Student: The target is a nucleoid-associated protein of the YbaB/EbfC family from Nocardia.

Target sequence: MNQAMDELEARANRTLNRLRDLADQMAEVRVRETSSDGAITVVVDGNGTLQDLTLSTAIAKLTPAEFERVLVGTAGRAAQRAFAERGDLVNAFNEELRE

Starting nanobody sequence: DVQLVESGGGLVQAGGSLRLSCAASGFTGGITVYYWGRQAPGKGREWVSGIVGSNGNTAYASSVKGRFTISRDNAKNTLYLQMNNLKPEDTALYYCVKTDLYYAVERGQVDAISYWGQGTQVTVSS

The two are predicted to dock like this:
Amino acid sequence: MNQAMDELEARANRTLNRLRDLADQMAEVRVRETSSDGAITVVVDGNGTLQDLTLSTAIAKLTPAEFERVLVGTAGRAAQRAFAERGDLVNAFNEELRE
Amino acid sequence: DVQLVESGGGLVQAGGSLRLSCAASGFTGGITVYYWGRQAPGKGREWVSGIVGSNGNTAYASSVKGRFTISRDNAKNTLYLQMNNLKPEDTALYYCVKTDLYYAVERGQVDAISYWGQGTQVTVSS
Repeated sequence: MNQAMDELEARANRTLNRLRDLADQMAEVRVRETSSDGAITVVVDGNGTLQDLTLSTAIAKLTPAEFERVLVGTAGRAAQRAFAERGDLVNAFNEELRE
Repeated sequence: DVQLVESGGGLVQAGGSLRLSCAASGFTGGITVYYWGRQAPGKGREWVSGIVGSNGNTAYASSVKGRFTISRDNAKNTLYLQMNNLKPEDTALYYCVKTDLYYAVERGQVDAISYWGQGTQVTVSS
């Protein structure tokens, strides 16, 4: 009785720790993308939320319309990669649950 | 609707200075880039100087680097361009732009919203 309850508690705690680890890993996802001309670098988190943006002197070679297109394109690629990394974390977690 | 209003343009002799201001609304929902562009008579628009709202990163066209300084006063929601050692080649309509970049979760894509000023004329005589 007490030994079975102790084992059940240990399994529950291990599962809680794995869930906490997954949450931490997802919160730590950061993807950096730089445009091909080097003008724009973007960092996004696992939800695709913009975290940082850096401009270089190469930006001056772009027209305003080109600037907007390169900015959106660079951020879009970063978001796609961030979702892929998040998906990989979820897949790895699910494999651990199969034990 | 958000409007950007530039001021501070005028006629100045070569070697002189001007300070442009751009009053902007204090809204934000993502990463914002503030920048100055210019358009000289008979020429296309060019990117002059920009500042990233979140971290203060700046960039300058090579033709103005060392002479122009971009800055932003968060308390006043105002963008500035200090222009020193002005040259006749700097003659142009100067305009400010505020570009907000955000991820539209419901559409699964990144979007941008840009707000444009109407411009202030800078004329540099020799």

Tutor: Every structure and outcome here is a computed prediction, untested by experiment.

Student: Numbering each chain sequentially, the first swap is V52M in the binder's CDR2, where valine rests against the target's L53 and L55. What happens?

Tutor: It is predicted to weaken binding, so the starting design remains the template, the best design so far. The variant has no reliable placement on the target. Methionine may be too long for the space beside those leucines.

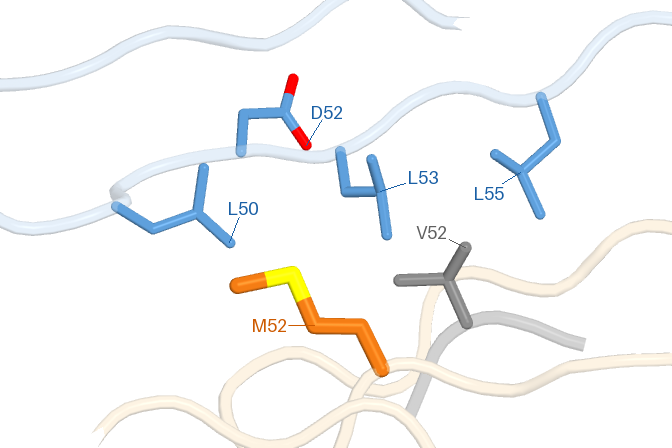
V52M is shown with the old side chain gray, the new one orange, and target residues L50, D52, L53 and L55 blue. Here and below, any dashes link polar atoms that lie close in one sampled model; only those that persist from model to model count as bonds in the text.

Student: What about V52L, against the same two target leucines?

Tutor: Binding is predicted to weaken sharply, again without a trustworthy pose. Leucine is only one carbon larger than valine but branches farther from the backbone, which suggests that shape matters here as well as hydrophobicity.

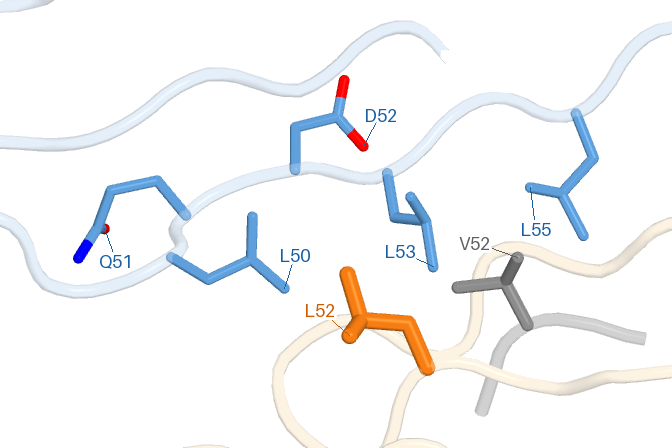
V52L appears near target residues L50, L53 and L55.

Student: Also in CDR2, N57 touches the target's T54 and hydrogen-bonds to the backbone of its L55. How does N57Q fare?

Tutor: Predicted binding is about the same, and the template stays. Glutamine keeps both interactions, while binder T99 gains contact with target F67. The amide seems to serve equally well on a longer stalk.

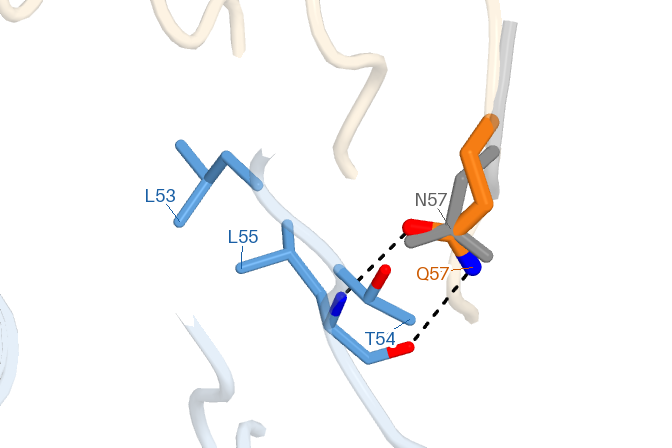
N57Q is drawn with target residues L53, T54 and L55.

Student: In CDR3, L101 lies against the target's L50 and L71. What does L101R do?

Tutor: This swap is predicted to weaken binding greatly. No dependable pose emerges, but a likely cause is the cost of burying a long, charged side chain among leucines.

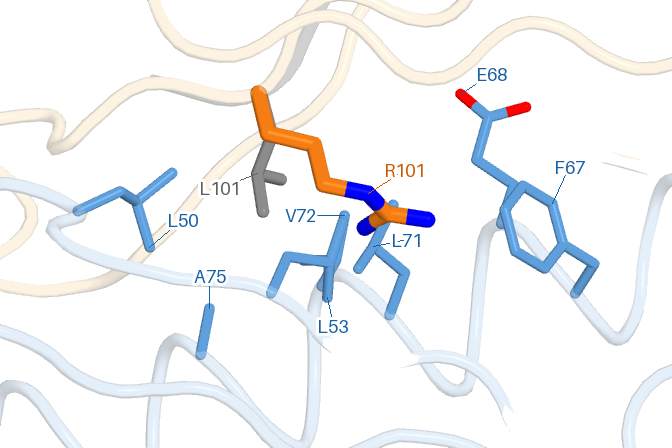
The L101R variant is laid onto the earlier design's pose, among target residues including L50, L71 and V72.

Student: Binder N55 hydrogen-bonds to the target's D52 and to the backbone of its L53. What comes of N55K?

Tutor: The prediction is that binding weakens. Lysine lies against target D52 and forms a salt bridge with it, but the backbone hydrogen bond disappears. A flexible charge pair probably cannot repay the loss of asparagine's two well-aimed bonds.

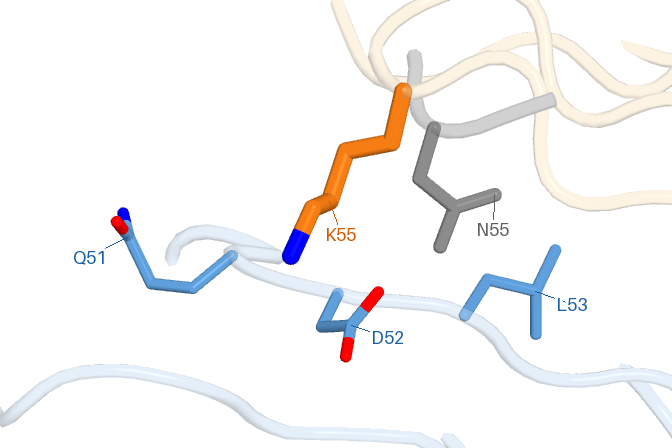
N55K is shown beside target residues Q51, D52 and L53.

Student: V33, in CDR1, contacts the target's L53 and F67. And with V33M?

Tutor: That is predicted to weaken binding. Methionine retains both partners and also reaches target L55, so the contacts alone don't explain it. Fixing a longer, more flexible side chain in place may carry a cost.

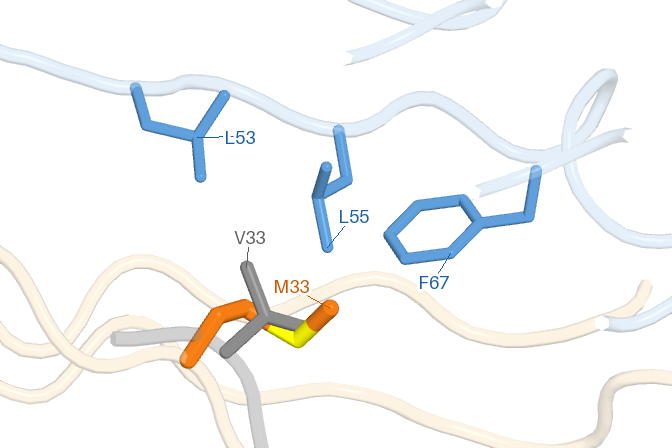
V33M appears with target residues L53, L55 and F67.

Student: A112, in CDR3, touches the target's E68. How does A112L turn out?

Tutor: It is predicted to strengthen binding, and this variant becomes the template. Leucine still meets target E68 and extends to V72, a turn along the same helix. It probably covers hydrophobic surface that alanine leaves open.

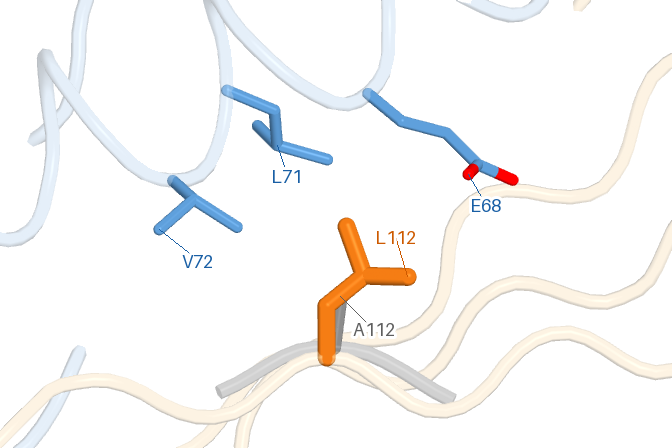
A112L is drawn against target residues E68, L71 and V72.

Student: With binder L112 now resting on the target's E68 and V72, what does L112E do?

Tutor: Binding is predicted to weaken, so leucine stays. Glutamate touches both residues but brings its negative charge close to target E68. That repulsion likely outweighs the gains elsewhere: binder Y35 and T99 hydrogen-bond to E68, and binder I31 meets target Q51.

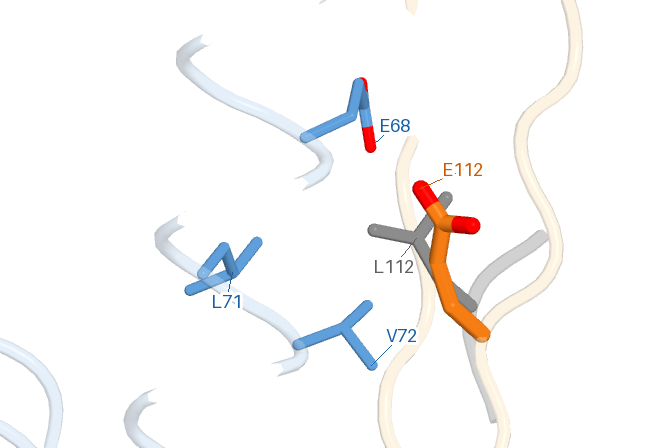
L112E is shown with target residues E68, L71 and V72.

Student: And L112I, replacing that same leucine against target E68 and V72?

Tutor: Predicted binding is essentially unchanged, and the template keeps leucine. Isoleucine holds both contacts, though binder V110 loses touch with target G76. Either hydrophobic shape appears to fit.

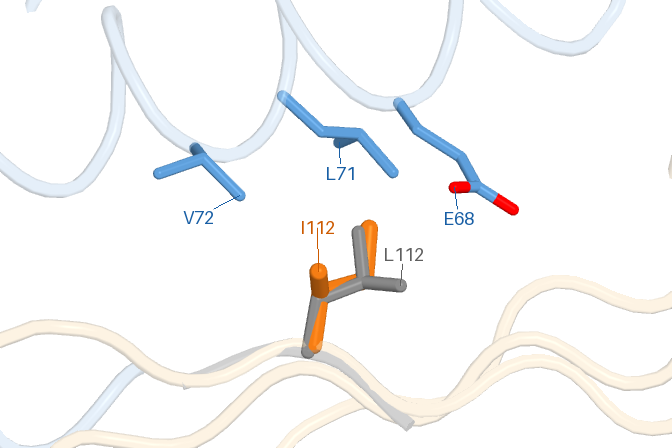
L112I appears beside target residues E68, L71 and V72.

Student: Back at binder V52, which sits against target L53 and L55, what about V52W?

Tutor: Tryptophan is predicted to weaken binding severely, leaving the binder's position uncertain. With methionine and leucine also faring worse than valine, the simplest reading is that this site has little spare room.

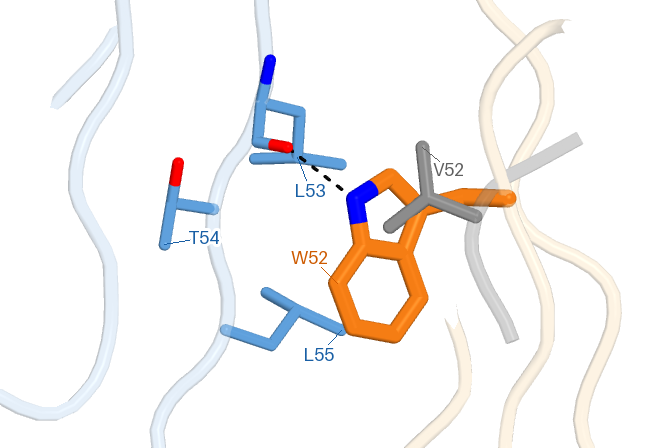
V52W is drawn near target residues L53, T54 and L55.

Student: N57I replaces the binder asparagine that touches target T54 and bonds to the L55 backbone. What follows?

Tutor: The swap is predicted to weaken binding. Isoleucine keeps the T54 contact but lacks the hydrogen bond, and binder V33 loses contact with target L53. A branched, nonpolar side chain seems a poorer match than an amide for this strand's polar backbone.

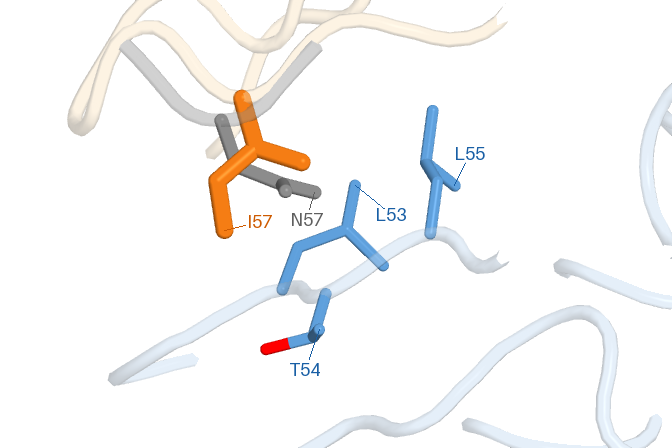
N57I is shown alongside target residues L53, T54 and L55.

Student: Binder L101 touches the target's L50, L71, V72 and A75 in this template. What happens with L101Y?

Tutor: Binding is predicted to weaken. The binder settles into a different pose, with tyrosine against target A12. Binder I31, V33 and V52 lose their contacts with target L53, F67 and L55, respectively. The ring is probably too bulky for the hydrophobic patch that leucine occupies, and size may be part of arginine's trouble too.

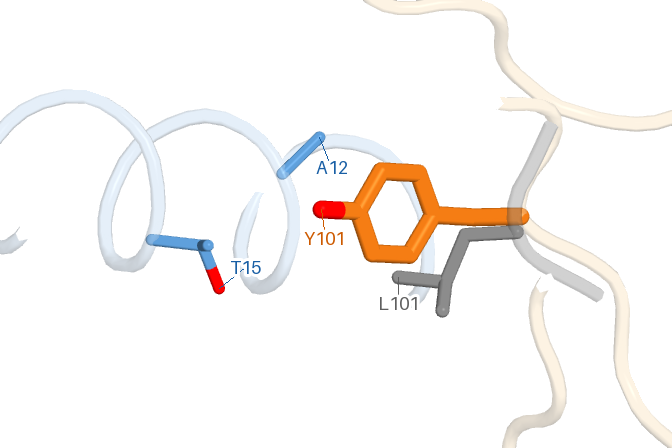
L101Y appears near target residues A12 and T15, with the old binder laid onto the new pose.

Student: How does N57Y do, given that binder N57 meets target T54 and bonds to the L55 backbone?

Tutor: It is predicted to weaken binding. Tyrosine keeps both interactions and also leans on target L55, so the contacts offer no clear explanation. A hydrogen bond alone is apparently not enough, and a slim amide may fit more comfortably than a ring.

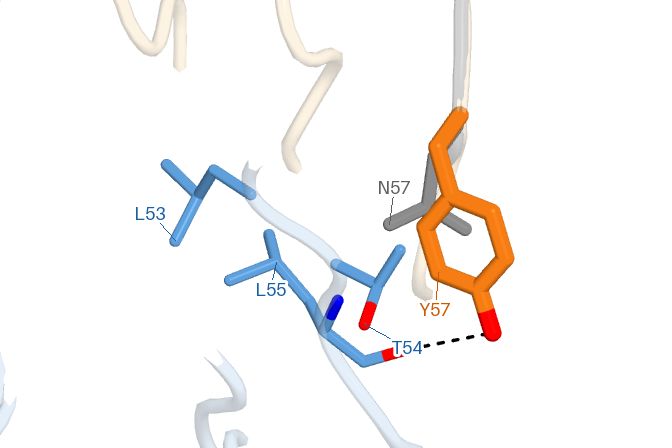
N57Y is drawn beside target residues L53, T54 and L55.

Student: V105, in the binder's CDR3, has no consistent contact with the target. What does V105K do?

Tutor: This variant is predicted to strengthen binding and becomes the template, carrying K105 along with L112. Lysine finds no lasting partner either, so direct contacts don't account for the gain. It might suit an exposed position better than valine, influence the loop's shape, or feel a distant attraction to the target's acidic residues, but those are guesses.

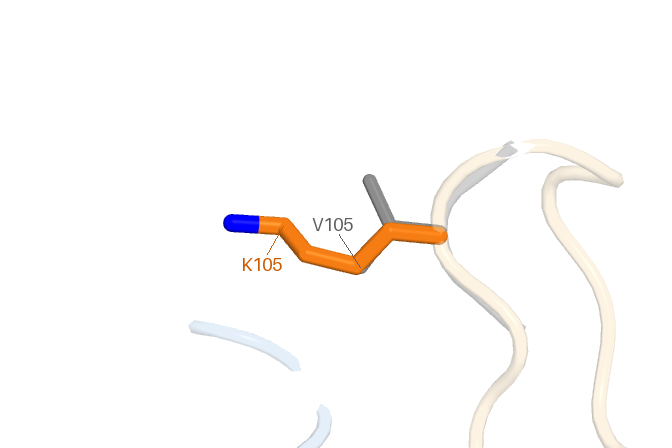
V105K is shown with no target residue close enough to be drawn.

Student: On this template, binder N57 still touches target T54 and bonds to the L55 backbone. How does N57Q fare here?

Tutor: Predicted binding again holds about level, so asparagine stays. Glutamine preserves both interactions and adds a contact with target L55. Of the side chains tried here, the two amides seem best suited to the strand.

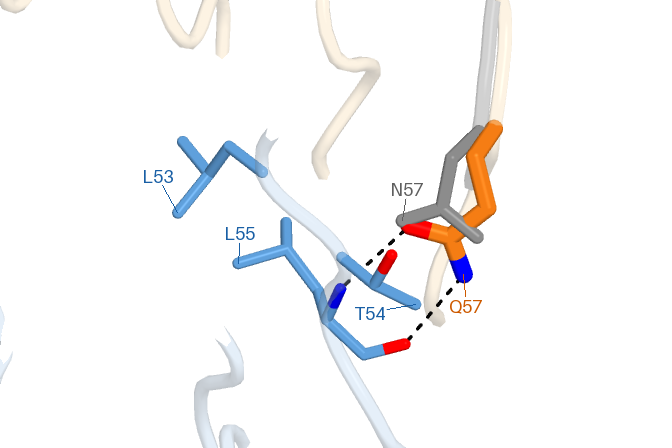
N57Q appears alongside target residues L53, T54 and L55.

Student: Binder L101 now lies against the target's L50, L71 and V72. What comes of L101V?

Tutor: Binding is predicted to strengthen, and the swap joins the template. Valine keeps target L50 and L71 but gives up V72. Binder V110 picks up that V72 contact while losing target G76, and binder T99 meets target F67. A smaller hydrophobic side chain may let the loop settle more comfortably against the helix, which fits the poorer results for arginine and tyrosine.

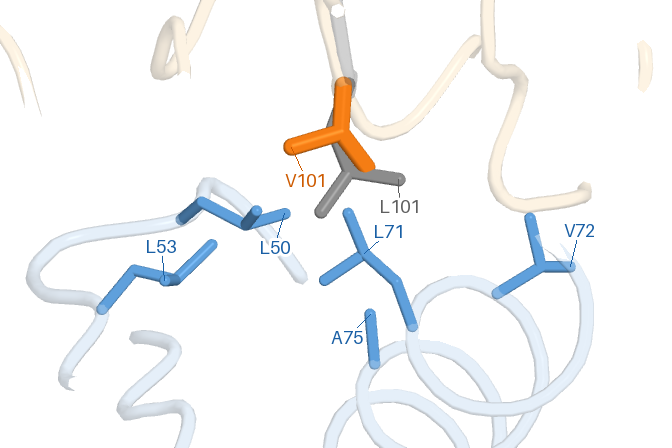
L101V is drawn among target residues L50, L53, L71, V72 and A75.

Student: Which design comes out best overall?

Tutor: The one combining L101V, V105K and A112L, all in CDR3. It is predicted to bind far more strongly than the starting design, and its interface is modelled with confidence.

Final nanobody sequence: DVQLVESGGGLVQAGGSLRLSCAASGFTGGITVYYWGRQAPGKGREWVSGIVGSNGNTAYASSVKGRFTISRDNAKNTLYLQMNNLKPEDTALYYCVKTDVYYAKERGQVDLISYWGQGTQVTVSS

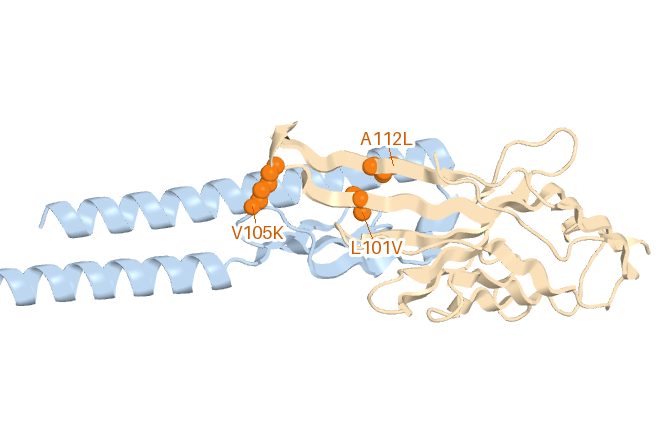
The whole final complex is shown with the target pale blue, the binder pale orange, and the side chains changed by L101V, V105K and A112L as orange spheres.

Student: So what does this target want from a binder?

Tutor: The predictions favor closely fitted hydrophobic side chains across the target's strand and neighboring helix, with hydrogen bonds along the strand's edge. Binder I31, V33, V52 and A59 together cover target L50, L53 and L55, helped by framework W47. On the helix, binder V33, Y35 and T99 meet target F67, while V101, V110 and L112 share target L71, V72 and A75. Binder Y103 reaches target A79 and F83, and framework R45 and W116 rest on target P64. Many of these positions are never varied, so their roles are inferred from contacts alone.

Among those that are varied, the predictions favor compact valines at binder positions 33, 52 and 101, and a larger leucine or isoleucine at 112. For bonding to the target's backbone, they favor asparagine at 55 and either asparagine or glutamine at 57. Lysine is preferred over valine at 105, for reasons the contacts leave open.

They disfavor extra bulk at binder positions 33, 101 and especially 52, a positive charge at 101 among the target's leucines, and a negative charge at 112 beside target E68. They also weigh against giving up the amides at 55 and 57, even in exchange for a salt bridge or an added contact.